# Reshaping a minibinder against a DUF1540 protein

A leucine on a loop offers a greasy handhold in a site otherwise rich in acidic and polar groups. It belongs to our target, a DUF1540 domain-containing protein from Eubacteriales.

Target sequence: MPKVSCSVESCYYNNSSVCQAEKLQVGGEGASITEATYCESYTSKQNARNAIEQVGYPGQTETICCDVNTCMYNSGWKCSLNEIEISSLCNVSNYAHTDCLSFERNS

Starting minibinder: DSAREVARLIHGMRIRIDKMNWIIEEMGKSRRAIRIIRELLEFLRELARRVRSLPGGRSPAARAALRERDRNVAKFRRFLQ

Backbone model:
């Protein structure tokens, strides 16, 4: 089971700095730097209160899906790492503000 | 399929523009912010080049997205000055 460490405390899925999204989706196709990636699964705690059935319940992360084709750890549109880190530069209000710190450019 | 790839590239441009505006707003003109904005500007240029190289890049939606991108790029360049 992969582990997702996450410093984005405003996210519904963040529990004590560990992500509880069952299927995590990382986006940022073509990214050349970490700041061009993002966690598409980010959901503010406020939005989750109003849309819990559409967001899904917290649980253990089973899969890290990834669209970042320029990352050396992307294999078959999934992350091949057993542990990744999601973070942000500042306070987050939407998923565009998040970063995958485990990103590493494959060229 | 050209249209799907263009839509994906347009979305990618918009997400990065939002992030760049957010960085400027939250971090101000710090050394770290300047470095990140410079790198993301280069990425925006590459994304625009890819959109223009595709048949779907001439669509009204793509042209509108590129005009919006151009306005924001001008803003970001002024920030770096």
């Amino acid at each position: 089971m992969p582990k997702v460490s996450c410093s984005v405390e405003s996210c519904y899925y963040n529990n004590s700095s560990v992500c509880q999204a069952e299927k995590l989706q990382v986006g940022g196709e073509g990214a050349s730097i970490t700041e061009a990636t993002y966690c598409e699964s980010y959901t503010s705690k406020q939005n989750a209160r109003n849309a819990i059935e559409q967001v899904g319940y917290p649980g253990q992360t089973e899969t890290i899906c990834c669209d970042v084709n320029t990352c050396m750890y992307n294999s078959g549109w999934k992350c091949s790492l057993n542990e990744i880190e999601i973070s942000s530069l500042c306070n987050v209000s939407n998923y565009a503000h998040t970063d995958c710190l485990s990103f590493e450019r494959n060229s | 399929d050209s249209a799907r790839e263009v839509a994906r590239l347009i979305h990618g441009m918009r997400i990065r523009i939002d992030k760049m505006n957010w960085i400027i707003e939250e971090m101000g003109k710090s050394r770290r912010a300047i470095r990140i904005i410079r790198e993301l500007l280069e990425f925006l240029r590459e994304l625009a080049r890819r959109v223009r190289s595709l048949p779907g890049g001439r669509s009204p939606a793509a042209r509108a997205a590129l005009r919006e991108r151009d306005r924001n790029v001008a803003k970001f360049r002024r920030f770096l000055q």

Every structure and every gain or loss in binding here is a computed prediction, unchecked by experiment. Each variant makes its swaps in the running best binder, initially the starting design.

## p.Glu39Leu

What happens if a glutamate in the binder's second helix becomes leucine?

Result: The variant ranks far lower. Both side chains rest against target Ile33, so the local contacts do not explain the drop. Elsewhere, binder Asp18 loses its hydrogen bond to target His97.

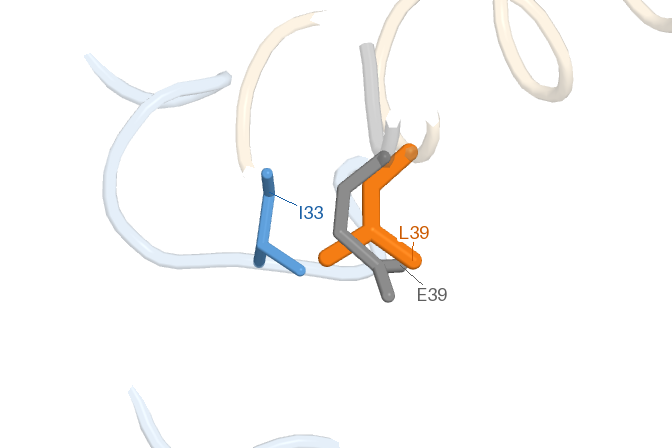
The p.Glu39Leu swap beside target Ile33, with the old side chain gray, the new one orange and the target blue. These views use one predicted model apiece and draw its polar contacts as dashes; some don't hold up in repeat predictions, and the text doesn't count them.

## p.Gly12Pro

How does rigid proline compare with flexible glycine in the first helix?

Result: The ranking is about level, and glycine stays. Neither residue keeps up a contact with the target.

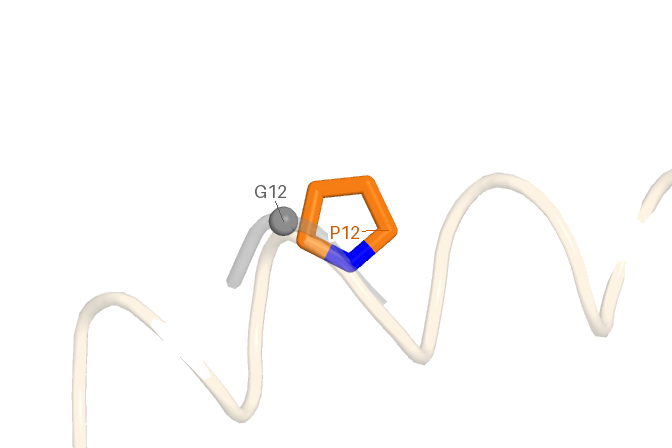
The p.Gly12Pro swap, with no target residue near enough to draw.

## p.Arg16Lys

Does it matter which positive side chain sits at position 16 of the first helix?

Result: Lysine is expected to hurt greatly. Like arginine, it lies against target Ala36 and hydrogen-bonds to its backbone, leaving no clear local cause. The bond from binder Asp18 to target His97 disappears again.

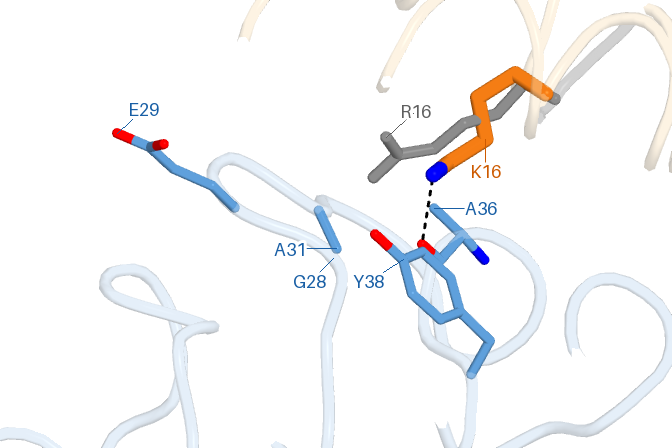
The p.Arg16Lys swap near target Gly28, Ala36 and Tyr38.

## p.Lys19Tyr and p.Phe43Gln

What if the first helix gains an aromatic ring while the second gives one up?

Result: This pair ranks far lower, with no reliable placement on the target. Binder Lys19 normally pairs with target Asp99 and hydrogen-bonds to the backbone of target Glu35, Thr37 and Thr98, a network tyrosine is unlikely to reproduce. Binder Phe43 covers target Gly30, Ala31 and Ala36, so either swap could be responsible.

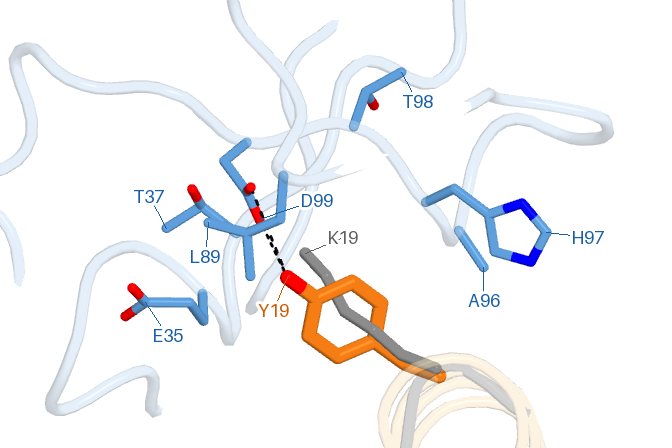
The p.Lys19Tyr swap among target Glu35, Thr37, Thr98 and Asp99.

## p.Asp18Tyr and p.Ile36Tyr

What does a new tyrosine in each of these helices do?

Result: Together they are expected to hurt badly, and the binding geometry becomes uncertain. In the running best, Asp18 hydrogen-bonds to target Asn94 and His97, while binder Ile36 meets target Glu35 and Leu89. A bulky ring may fit poorly at either position.

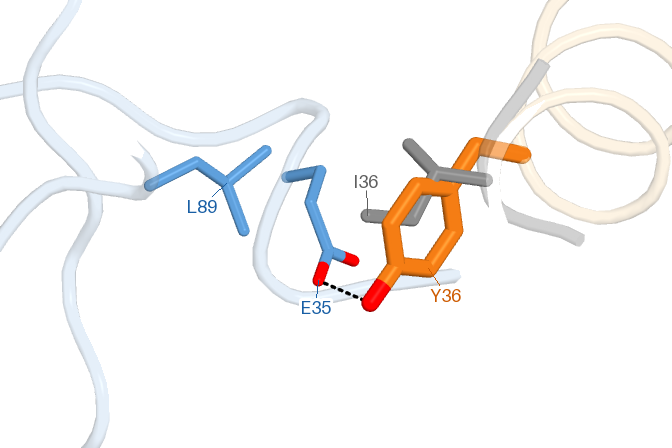
The p.Ile36Tyr swap beside target Glu35 and Leu89.

## p.Arg32Tyr and p.Ile36Lys

Suppose a positive charge moves one turn along the second helix, leaving tyrosine behind. What follows?

Result: The design ranks much lower and cannot be positioned with confidence. Binder Arg32 only grazes target Leu89, whereas binder Ile36 sits against it. A charge beside that leucine may be costly, but neither swap is tested alone.

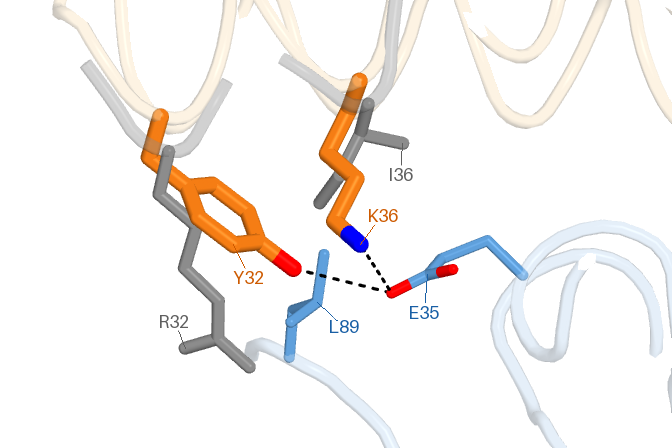
The p.Arg32Tyr and p.Ile36Lys swaps near target Glu35 and Leu89.

## p.Met27Tyr

How does tyrosine fare in place of methionine, late in the first helix?

Result: It ranks far lower, without a dependable model of the complex. Flexible methionine settles against target Leu89 and Cys90, a fit that a rigid ring may be unable to copy.

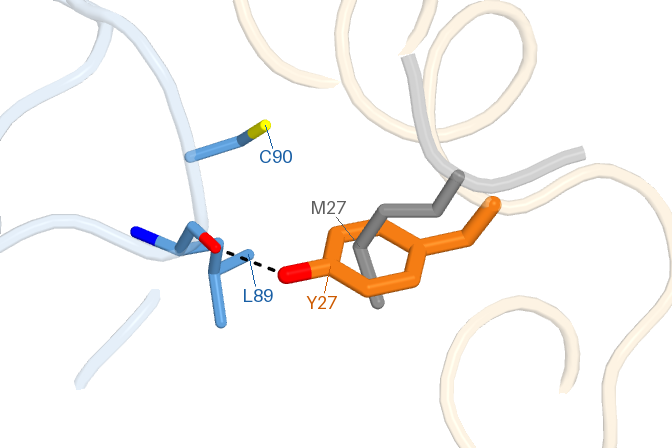
The p.Met27Tyr swap beside target Leu89 and Cys90.

## p.Arg16Phe and p.Phe43Ile

What about phenylalanine at position 16, together with isoleucine at 43?

Result: The pair ranks higher and becomes the running best. Binder Phe16 stays against target Ala36 but gives up arginine's hydrogen bond. Binder Ile43 keeps the contact with target Ala31 while releasing Gly30 and Ala36. Nonpolar shapes may suit these small residues, but the contacts do not explain the gain or single out either swap.

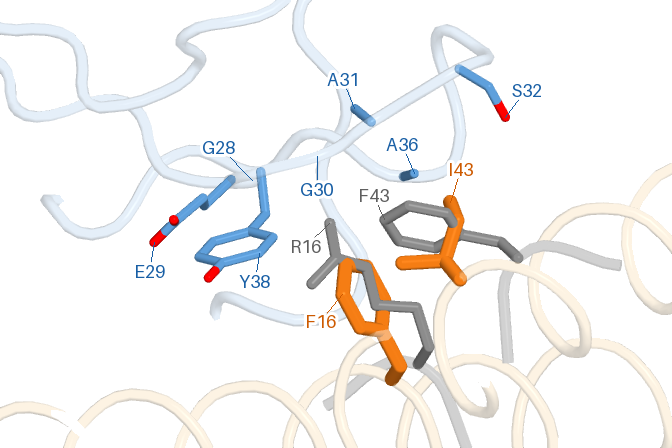
The p.Arg16Phe and p.Phe43Ile swaps around target Gly30, Ala31 and Ala36.

## p.Phe16Val

What if position 16 stays hydrophobic but shrinks?

Result: Valine is expected to hurt severely. It no longer reaches target Ala36. Although binder Leu40 gains target Ile33, the binder loses contacts with target Ala31 and Ala96, plus a salt bridge from its Arg32 to target Glu35. Since lysine also fares poorly, this position may prefer a long side chain with a flat end, as in arginine or phenylalanine.

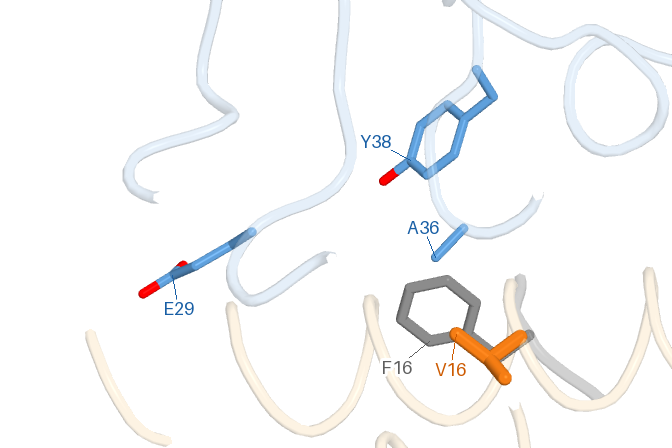
The p.Phe16Val swap near target Glu29, Ala36 and Tyr38.

## p.Gly12Pro alongside Phe16 and Ile43

What does proline at position 12 do in this changed binder?

Result: Now it ranks higher, and it joins the running best. Proline only brushes target Glu29 and Tyr38, but binder His11 gains a hydrogen bond to target Glu40, and binder Phe16 reaches target Gly28 and Tyr38. The benefit may come from repositioning neighbors, which would explain why one swap has different outcomes in different backgrounds.

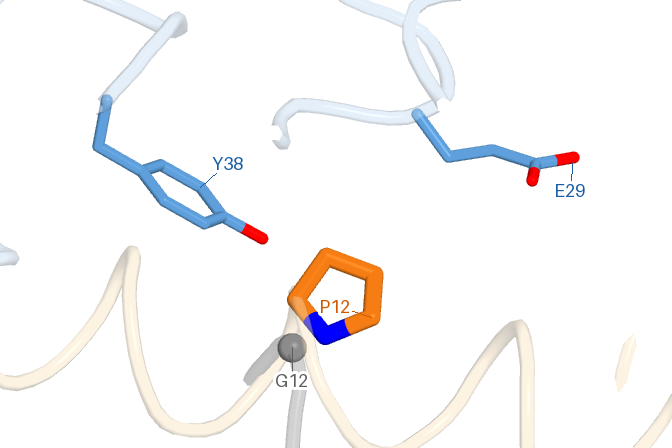
The p.Gly12Pro swap beside target Glu29 and Tyr38.

## p.Pro12Ala and p.Leu40Ala

What comes of trimming one residue in each helix to alanine?

Result: The variant ranks far lower. Binder Ala12 skims target Glu29, and the contacts just gained by binder His11 and Phe16 vanish. In the second helix, Ala40 loses leucine's hold on target Ala36. Both losses may contribute.

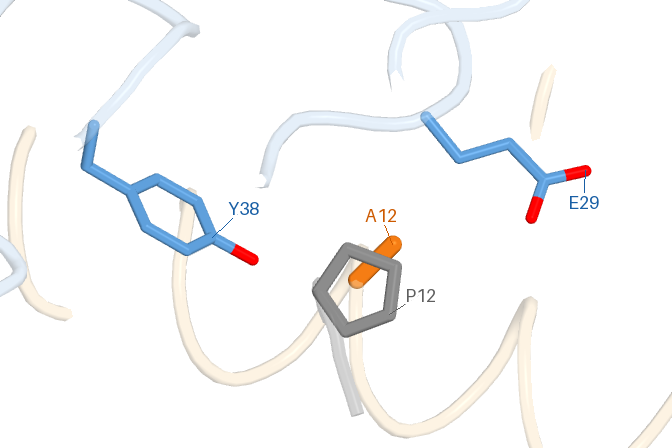
The p.Pro12Ala swap near target Glu29 and Tyr38.

## p.Pro12Asp and p.Ile43Leu

How about an acid at position 12 and different branching at 43?

Result: This combination is expected to hurt. Binder Asp12 hydrogen-bonds to target Tyr38 but lies near the like charge of target Glu29, and binder His11 and Phe16 again lose their added contacts. Binder Leu43 makes only glancing contact with target Gly30, Ala31 and Ala36. Repulsion and looser packing are both plausible causes.

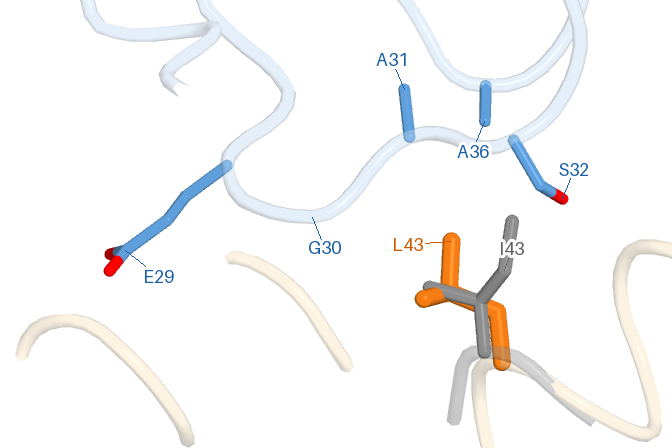
The p.Ile43Leu swap by target Gly30, Ala31 and Ala36.

## p.Leu40Asn

What if position 40 turns polar at roughly the same size?

Result: Asparagine ranks much lower. Leucine rests on target Ala36, while the amide scarcely reaches that residue or target Ile33. Binder Met27 also parts from target Leu89. Position 40 seems to need nonpolar bulk, consistent with the earlier alanine pair.

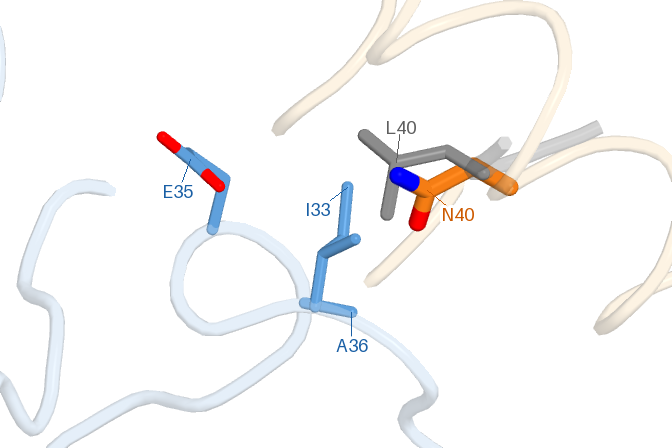
The p.Leu40Asn swap near target Ile33, Glu35 and Ala36.

## p.Arg32Thr

How does a short, neutral threonine compare with arginine in the second helix?

Result: Little change is expected, and the running best keeps arginine. The salt bridge to target Glu35 goes, as does binder Met27's contact with target Leu89. That bridge may contribute little, as often happens when water competes for the charges.

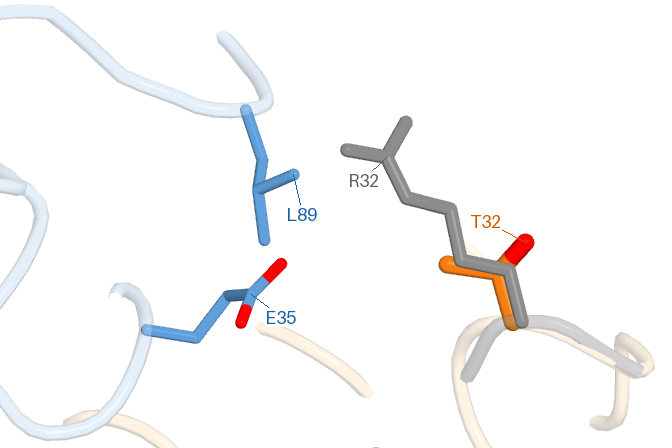
The p.Arg32Thr swap beside target Glu35 and Leu89.

## p.Lys19Asp

What happens when the charge at position 19 is reversed?

Result: The swap is expected to hurt greatly, and no trustworthy bound arrangement emerges. Lysine here donates hydrogen bonds to the backbone of target Glu35, Thr37, Ala96 and Thr98. Aspartate is shorter, cannot donate them, and probably repels the nearby acids.

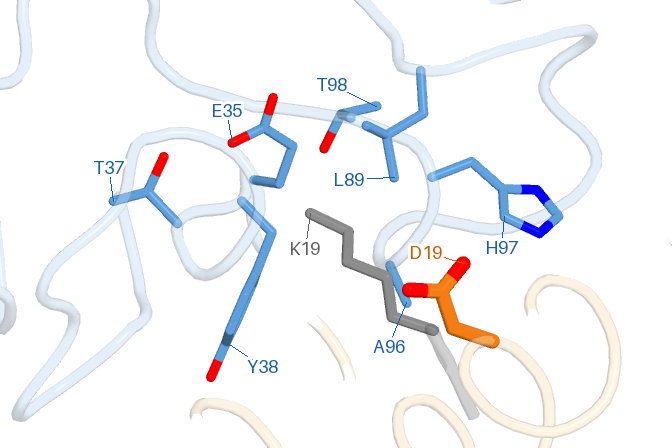
The p.Lys19Asp swap among target Glu35, Thr37, Ala96 and Thr98.

## p.Ile15Pro

What does another proline do to the first helix?

Result: It ranks higher and is carried forward. Proline retains isoleucine's contacts with target Tyr38 and Tyr95, but not Ala96. Binder Arg8 now leans on target Glu29 and Trp77, and binder His11 on target Glu40, while binder Asp18 and Met27 lose contacts. Proline often bends helices, and here it may tilt the early turns toward the target.

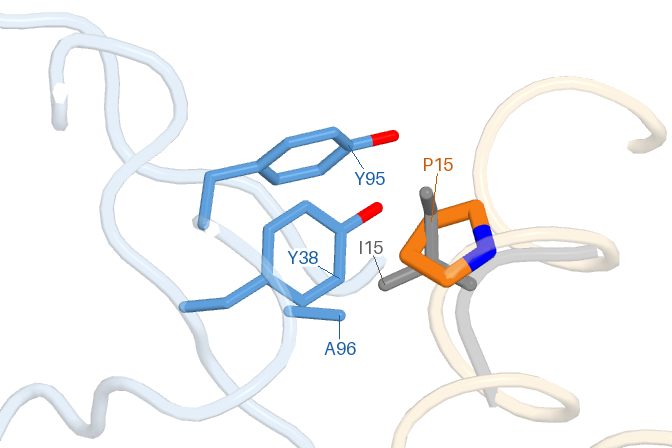
The p.Ile15Pro swap beside target Tyr38, Tyr95 and Ala96.

## What this target wants

The overall best combines p.Gly12Pro, p.Ile15Pro, p.Arg16Phe and p.Phe43Ile. It ranks far higher than the start, with a confidently predicted interface.

Final minibinder: DSAREVARLIHPMRPFIDKMNWIIEEMGKSRRAIRIIRELLEILRELARRVRSLPGGRSPAARAALRERDRNVAKFRRFLQ

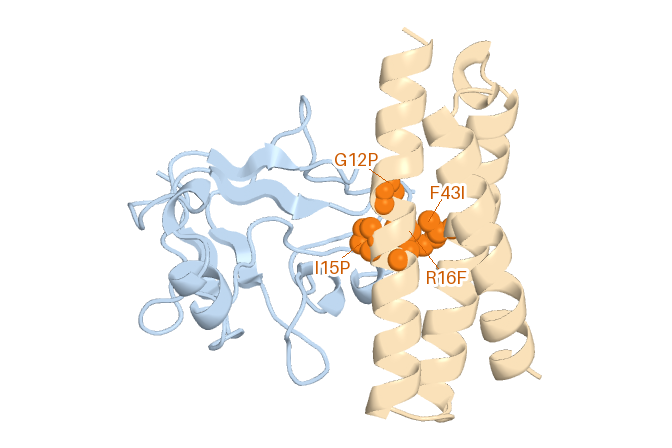
The final complex, with the target pale blue, the binder pale orange and the changed side chains as orange spheres.

In the binder's first helix, the predictions favor Lys19, whose amine meets the target's backbone and Asp99. They also favor a large, flat side chain at 16 over target Ala36 and, with Phe16 and Ile43 present, prolines at 12 and 15. Binder Trp22 and Ile23 cover target Leu89, though neither is varied.

In the second helix, the predictions favor nonpolar Leu40 and retaining Glu39, which finally hydrogen-bonds to target Ser32. Support for binder Ile36 and Ile43 comes only from paired swaps. Binder Arg8 and Arg50 form salt bridges with target Glu29, while the bridge from binder Arg32 appears dispensable.

The predictions argue against reversing the charge at binder position 19, or placing lysine or valine at 16, tyrosine at 27, leucine at 39 or asparagine at 40.